Engineer: The target is a bacterial MerR family transcriptional regulator, with this sequence: MLYTIGDVSERTGLPAPTLRYYDKEGLLPFVNRGNGGIRKFQDTDLEWLRMIECLKASGLQIKDIKRYIDLCVQGDSTIEERRQMFYKQIERVKRDMQALQNTLDTLTYKCWYYDTAAALGSVAAVKEIPLGEMPEKIRKLKEKIEKTHCRSFRKCGEDKK

The starting design is a 63-residue minibinder: MSPFLRRLLRRMRSAFRRNGLPESVFERHAEAMIRFAEEMGGDASEEELQRYFNFAVDIALSQ

Predicted complex (target, then binder):
């Protein structure tokens, strides 16, 4: 079945300007224009658009997606470069997850801190609790946060406090 | 259709079968590839057909 760009926009939820941009950037190498320059899409182009959207959601930039497509059309000789592209992206995502985990740890400790202060009626009372009397989970978080805090303020050759 | 296109279609069908894809998936891709070849004026270059085949098969199998 053949679709116009308007049909594709309705079916995919992608704005027509986005679809034109994808075509301009070379992400749609097999979409042809008929007489009058009207783009005609096939069912397989819709499948390939879903792949493009998945790669964007994975954090790849448009130029990376174009490179991936250019490699795919070349066949199996480019498998290694495609493999390295995804391993590089996994490492980026892992770094982002670590930063989010650090934030979650800080907030988890703060929640305990203020839950305890509310129960005791005083922030000063919480500060007097010995580490050995804190729940084990909270003591470990406090230690982890302190290590992360020191590391996050450090710069090469200049980080102090 | 050209003998080259016919050979590519046979290779596509075999690759999809080996990877457990339904015959309907092959039929959809085959129709699309044939239509692409026809839009190239019946003289579709073997290079353009090979590029189409490489991309279509790779994406279908990686899903």
């Amino acid at each position: 079945m053949l679709y116009t760009i308007g049909d594709v926009s309705e079916r995919t939820g992608l704005p027509a300007p986005t679809l034109r941009y994808y075509d301009k950037e070379g992400l749609l190498p097999f979409v042809n224009r008929g007489n009058g320059g009207i783009r005609k899409f096939q069912d397989t182009d819709l499948e390939w658009l879903r792949m493009i959207e998945c790669l964007k959601a994975s954090g790849l930039q448009i130029k990376d997606i174009k490179r991936y497509i250019d490699l795919c059309v070349q066949g199996d000789s480019t498998i290694e470069e495609r493999r390295q592209m995804f391993y590089k992206q996994i490492e980026r995502v892992k770094r982002d997850m670590q930063a989010l985990q650090n934030t979650l740890d800080t907030l988890t400790y703060k929640c305990w801190y203020y839950d305890t202060a509310a129960a005791l009626g005083s922030v000063a009372a919480v500060k007097e609790i010995p580490l050995g009397e804190m729940p084990e989970k909270i003591r470990k978080l406090k230690e982890k946060i302190e290590k992360t805090h020191c590391r996050s303020f450090r710069k090469c050759g200049e980080d102090k406090k | 259709m050209s003998p080259f296109l016919r050979r590519l279609l046979r290779r596509m069908r075999s690759a999809f079968r080996r990877n457990g894809l339904p015959e309907s998936v092959f039929e959809r891709h085959a129709e699309a590839m044939i239509r692409f070849a026809e839009e190239m004026g019946g003289d579709a270059s073997e290079e353009e057909l090979q590029r189409y085949f490489n991309f279509a098969v790779d994406i279908a199998l990686s899903q």

Where do the two meet?

Analyst: The binder uses its second and third helices. Helix 2 faces a mostly polar stretch of the target, including N32, Q42, D43, T44 and E47. Helix 3 covers a more hydrophobic patch formed by the target's F30, W48, M51, I69, C72 and V73, with R82 nearby. All structures here are predictions, and every effect on binding comes from a computed assessment of the interface rather than an experiment.

Engineer: What does F55M, in the binder's helix 3, do?

Analyst: Predicted binding is greatly reduced. The phenylalanine ring lies against the target's F30, W48, M51, I69, C72 and V73, whereas with methionine the binder cannot be placed reliably. Methionine is also hydrophobic, so the patch may need the breadth and rigidity of a ring. The starting sequence remains the working design.

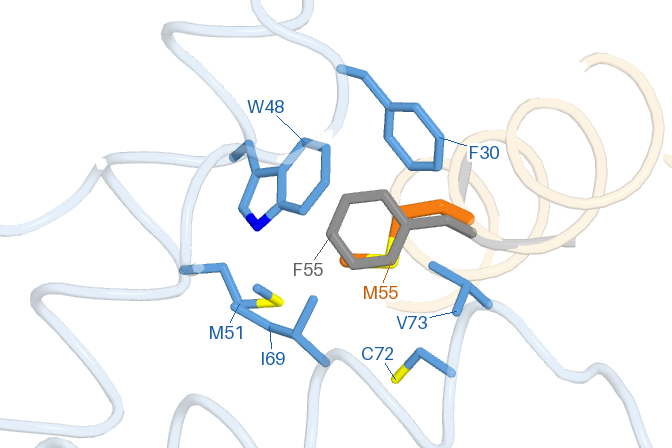
F55M beside target F30, W48, M51, I69, C72 and V73, with the old side chain gray, the new one orange and target residues blue. Dashes in these pictures mark polar contacts in a single prediction; the text follows the consensus of the predictions, so the two can differ.

Engineer: And H29Y, in helix 2?

Analyst: That variant is predicted to bind more weakly. Like histidine, tyrosine rests on the target's T44 and hydrogen-bonds to E47, and it adds packing against E47. Elsewhere, however, the binder's R28, R51 and A56 lose their packing against target D43, F30 and W48, respectively. The larger ring may shift the binder's seating. H29 stays.

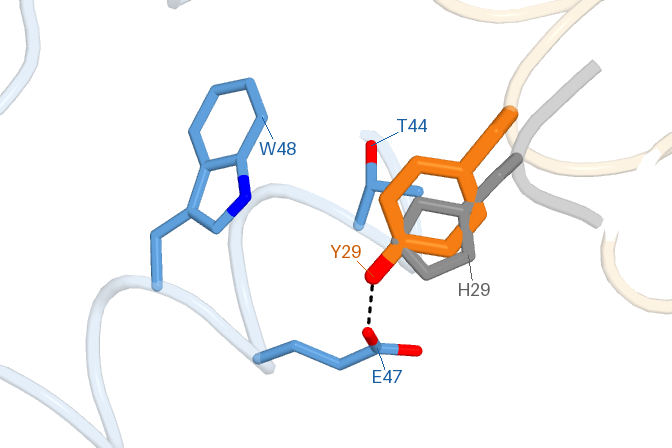
H29Y with target T44, E47 and W48.

Engineer: How does Q50R/F55L, both in helix 3, fare?

Analyst: It is less likely to bind, by the model. Binder position 50 makes no lasting contact with either side chain. Leucine at 55 still reaches the target's F30, W48, I69 and V73 but gives up M51 and C72. Poorer filling of the patch is a plausible cause, though the trial does not separate the edits. Neither is kept.

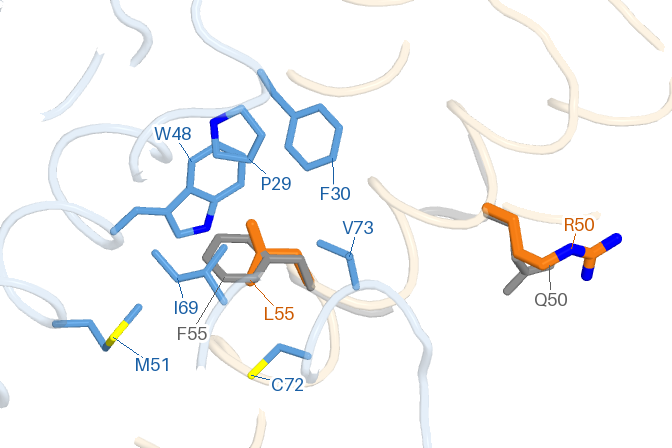
Q50R/F55L with target residues including F30, W48, M51 and C72.

Engineer: What about E39T/R51K, one edit in each of those helices?

Analyst: Predicted binding is sharply reduced. In the working design, E39 touches the target's N32, and R51 lies along its F30 and V73. The variant has no dependable predicted placement, so there are no new contacts to explain the loss, and either edit or both could be responsible. Both are dropped.

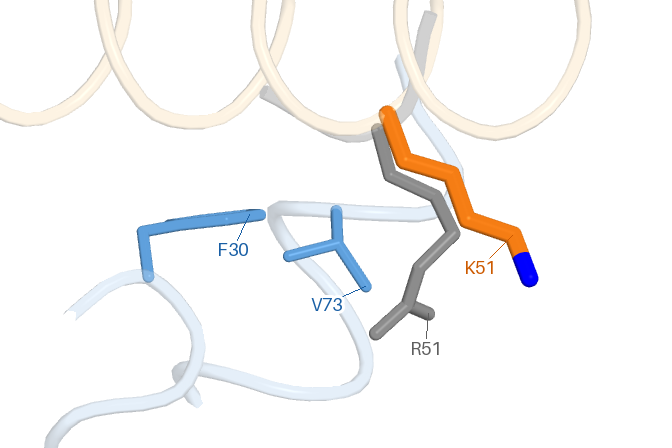
R51K, with the variant overlaid on the earlier design's pose, beside target F30 and V73.

Engineer: What happens with D58E/I59V, in helix 3?

Analyst: Predicted binding is improved. Glutamate at 58 retains the salt bridge to the target's R82 and, being a carbon longer, also packs against C72. The smaller valine at 59 keeps isoleucine's contacts with target W48 and M51, while the binder's A56 comes away from W48. The added reach may help, but the gain belongs to the pair, and both enter the working design.

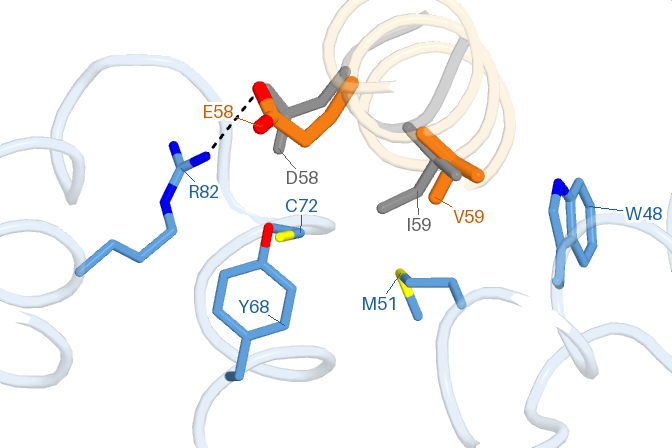
D58E/I59V with target W48, M51, Y68, C72 and R82.

Engineer: And A32G, in helix 2?

Analyst: This design is predicted to bind more tightly. Removing the methyl group ends a contact with the target's T44 but preserves the backbone hydrogen bond to Q42. New hydrogen bonds run from binder H29 to target T44, from binder E31 to the target's M1 backbone, and from binder Y52 to target Q42. In exchange, the binder's R35 loses its bond to Q42, and its Y52 and F55 leave target W48 and M51, respectively. Glycine usually costs helix stability, but here it may let the helix settle closer. A32G is carried forward.

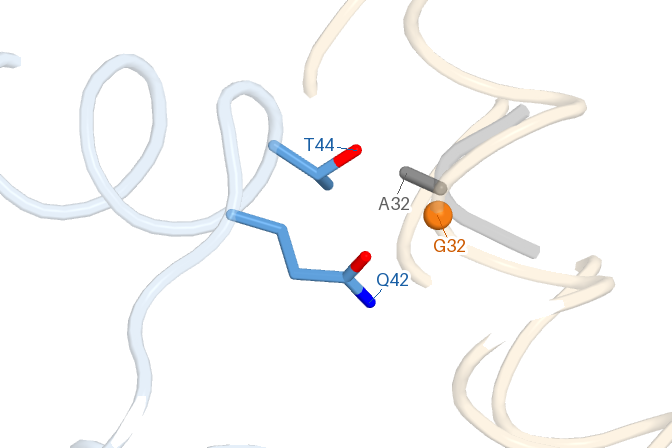
A32G with target Q42 and T44.

Engineer: What does F55Y do in helix 3?

Analyst: It makes the design more likely to bind, by the model. In the working design, phenylalanine now touches the target's F30, T44, W48 and I69. Tyrosine trades I69 for P29 and V73, and adds a hydrogen bond to D45 and a backbone hydrogen bond with W48. It seems to keep the useful ring shape while its hydroxyl finds a polar partner beside the hydrophobic patch. Y55 joins the working design.

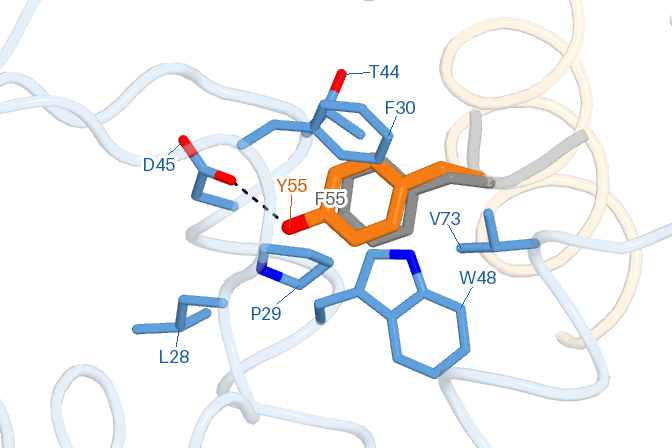
F55Y with target L28, P29, F30, T44, D45, W48 and V73.

Engineer: How does E31I, in helix 2, turn out?

Analyst: Predicted binding is reduced. Glutamate hydrogen-bonds to the backbone of the target's M1, although it sits near the similarly charged D43. Isoleucine finds no consistent partner, and the bond between binder Y52 and target Q42 also disappears. A branched hydrophobic side chain may sit poorly at this polar edge. The edit is set aside.

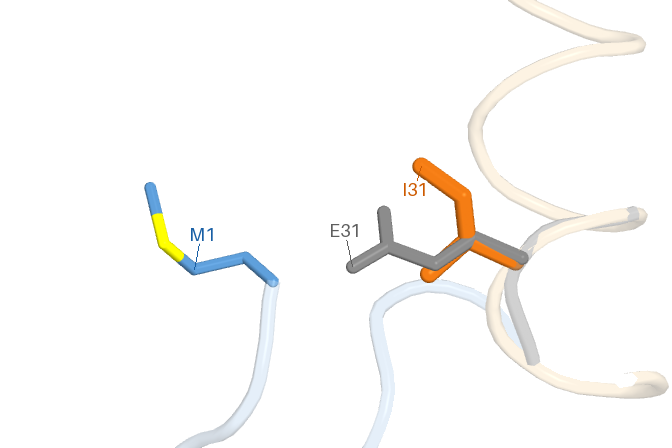
E31I with target M1.

Engineer: What about Y55W, in helix 3?

Analyst: The model makes it much less likely to bind. Tryptophan keeps the target's F30 and W48 but lies toward Y68, I69 and C72, without tyrosine's hydrogen bonds. Binder E58 gains a bond to target Y68, yet in helix 2, H29 and E31 lose their bonds to target T44 and M1. The double ring may be too bulky to let both helices sit well. Y55 stays.

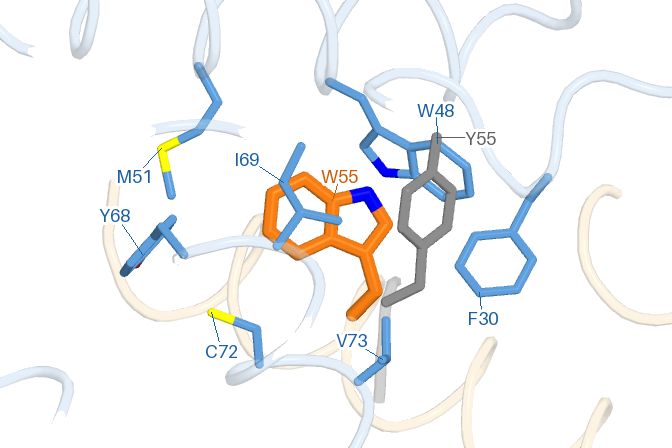
Y55W with target residues including F30, W48, Y68, I69 and C72.

Engineer: And E31Q, in helix 2?

Analyst: Predicted binding is essentially unchanged. Neutral glutamine removes the like charge near the target's D43 but loses the M1 hydrogen bond and only grazes Q42. Meanwhile, binder R35 comes to rest on M1. These small changes may offset one another, and the working design keeps E31.

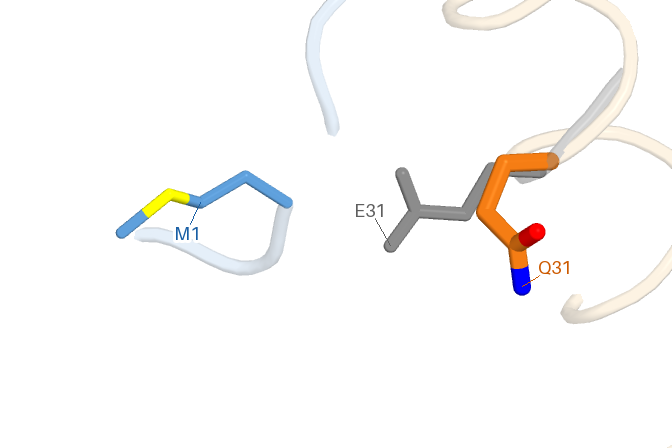
E31Q with target M1.

Engineer: What comes of E39K/Y55R, across helices 2 and 3?

Analyst: The pair is predicted to bind far more weakly. Binder E39 hydrogen-bonds to the target's N32, and Y55 sits against its F30 and W48; after the edits, no trustworthy bound arrangement emerges. Putting charged arginine in a largely hydrophobic site is probably costly, but the charge reversal at 39 could contribute too. Neither is adopted.

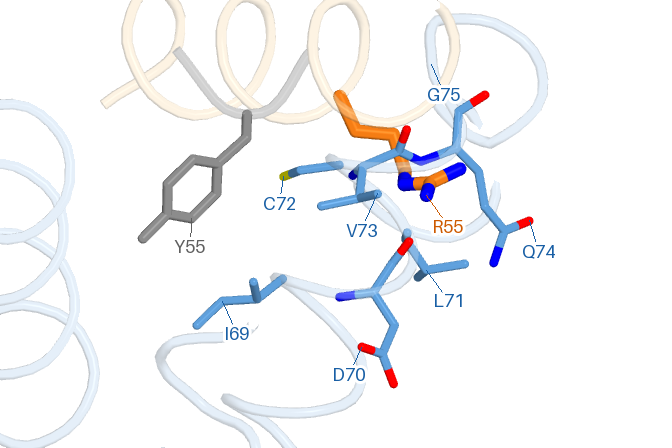
Y55R, with the variant overlaid on the earlier design's pose, beside target I69 through G75.

Engineer: How does H29Y/E58F, also across both helices, compare?

Analyst: It reduces predicted binding. Phenylalanine at 58 spreads over the target's W48, M51, Y68, I69 and C72 but cannot form the salt bridge to R82. Tyrosine at 29 still touches target T44, without histidine's hydrogen bonds to T44 and E47. The extra hydrophobic contact apparently does not repay the polar losses. Since H29Y is also unfavorable alone in the starting design, the effect of E58F itself is unclear. Both are left out.

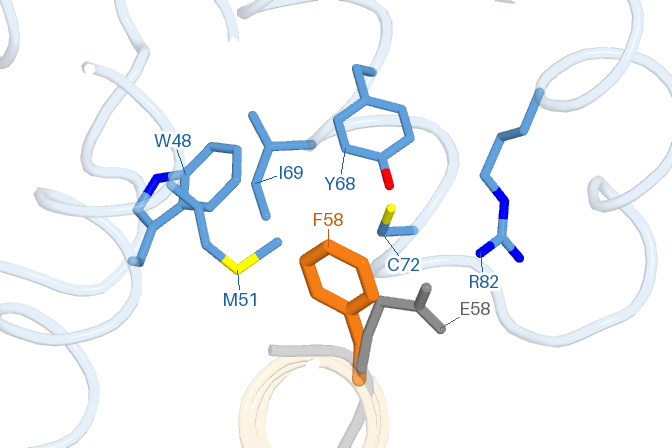
E58F with target W48, M51, Y68, I69, C72 and R82.

Engineer: What does E31A do in helix 2?

Analyst: By the model, it is about as likely to bind as the working design. Alanine drops both the bond to the target's M1 and the charge near D43, and merely brushes Q42, while binder E58 gains a hydrogen bond to target Y68. The M1 bond thus looks dispensable, and its loss alone is unlikely to explain the isoleucine result. E31 stays.

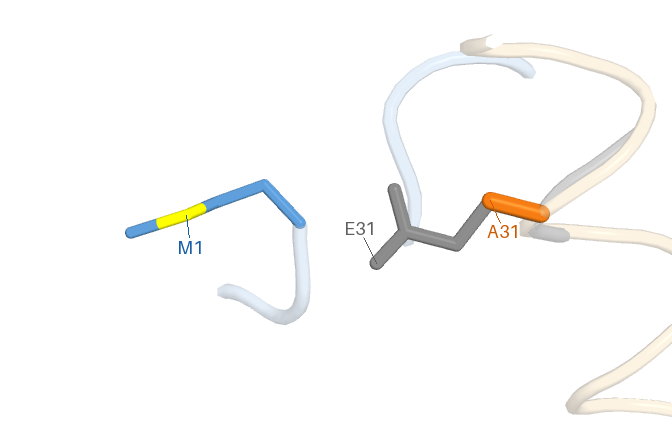
E31A with target M1.

Engineer: And H29N, in the same helix?

Analyst: Predicted binding is greatly reduced. Asparagine keeps the hydrogen bond to the target's T44 but loses the one to E47, along with the ring's packing against both. The neighboring binder R28 also loses its salt bridge to E47. Histidine seems to have the size and polar atoms to span T44 and E47, and it is retained.

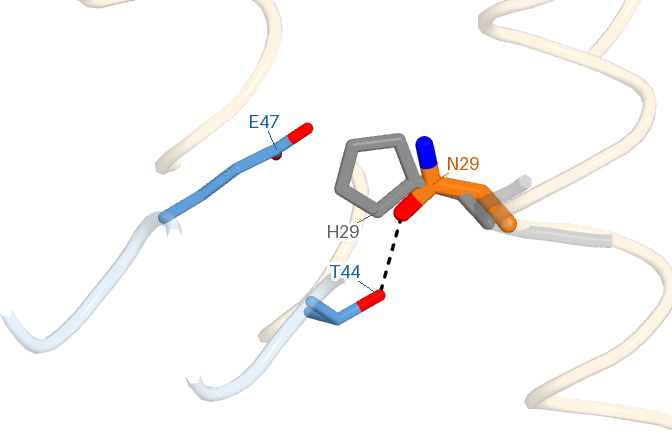
H29N with target T44 and E47.

Engineer: What about S62T, near the end of helix 3?

Analyst: There is no appreciable change in predicted binding. Serine skims the target's M51, and threonine skims M51 and Y68. The position is probably too peripheral for an added methyl group to matter. The working design keeps S62.

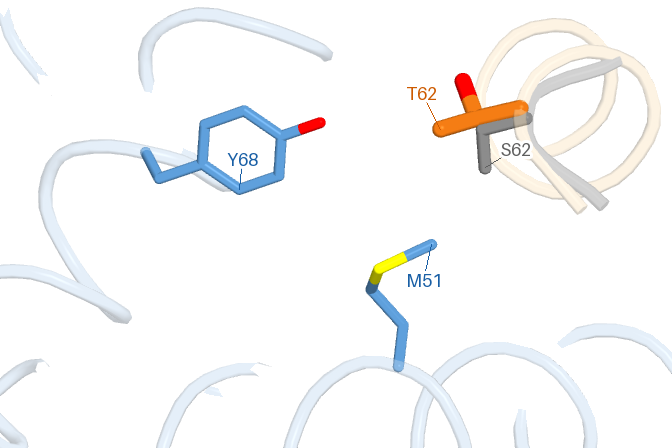
S62T with target M51 and Y68.

Engineer: How does E31R, in helix 2, fare?

Analyst: It is predicted to bind about as tightly as before. Arginine lies against the target's M1 in place of glutamate's hydrogen bond. Even reversing the charge brings no clear gain, which suggests that repulsion from target D43 is a minor cost. The edit is not taken up.

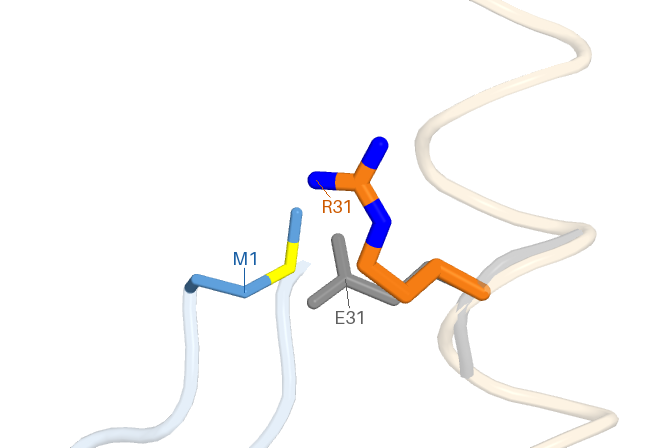
E31R with target M1.

Engineer: What happens with Y55L/V59F, in helix 3?

Analyst: That design is far less likely to bind, by the model. Leucine touches the target's F30, W48, I69 and V73 but lacks tyrosine's hydrogen bonds. Position 59 moves from target E47 and W48 to W48, M51, Y68 and I69, and the binder's H29 and E31 lose their bonds to target T44 and M1. A ring at 59 apparently cannot replace one at 55, though the separate effects are unknown. Neither edit is kept.

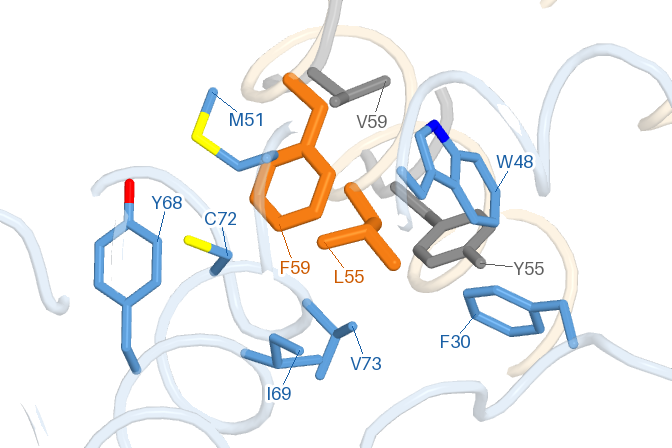
Y55L/V59F with target residues including F30, W48, M51, Y68 and I69.

Engineer: And R28H, in helix 2?

Analyst: The variant is predicted to bind more weakly. Histidine still rests against the target's D43, but the salt bridge to E47 is gone, and binder H29 no longer packs against E47. Being shorter and mostly neutral, histidine is probably a poorer partner for this acidic stretch. R28 stays.

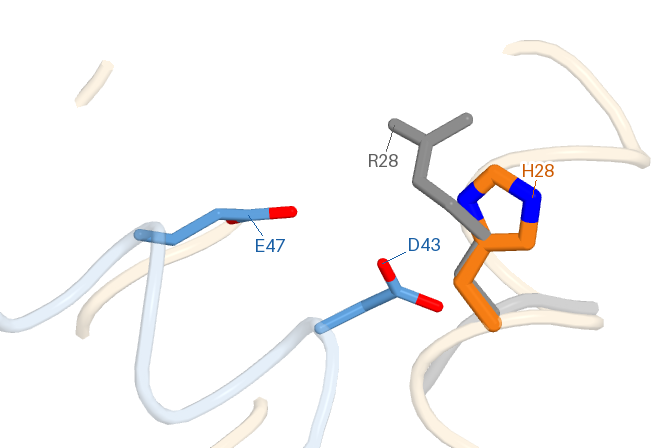
R28H with target D43 and E47.

Engineer: Which design is best overall?

Analyst: The one carrying A32G/F55Y/D58E/I59V. Its predicted binding is greatly improved over the start, and its interface is modelled with confidence. Its sequence is: MSPFLRRLLRRMRSAFRRNGLPESVFERHAEGMIRFAEEMGGDASEEELQRYFNYAVEVALSQ

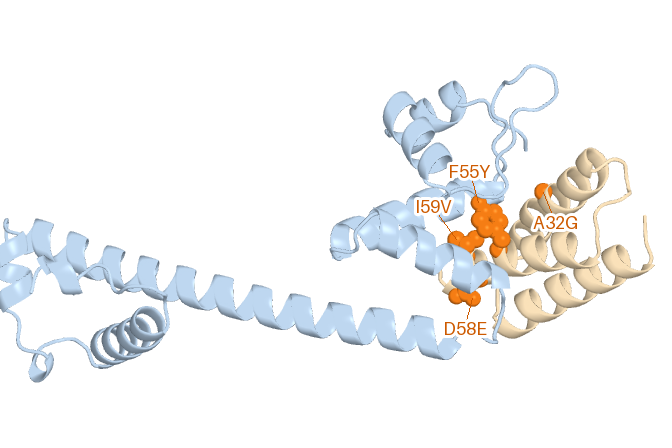
The whole final complex, with the target pale blue, the binder pale orange and side chains that differ from the start as orange spheres.

Engineer: So what does this target want from a binder?

Analyst: On helix 3, the predictions favor a single aromatic ring at 55 against the target's F30 and W48, preferably tyrosine, which also bonds to D45. Methionine and tryptophan fare much worse there, and the paired edits containing leucine or arginine also lose ground. Glutamate at 58, reaching target R82 and C72, is favored together with valine at 59; neither pair that puts phenylalanine at one of these positions helps.

On helix 2, they favor a long, positive arginine at 28 for target E47, histidine at 29 to span T44 and E47, and glycine at 32 beside Q42. Binder position 31 tolerates glutamine, alanine and arginine, though not isoleucine, and 62 accepts threonine. Above all, the predictions argue against adding hydrophobic bulk at the expense of the polar links to the target's T44, D45 and E47.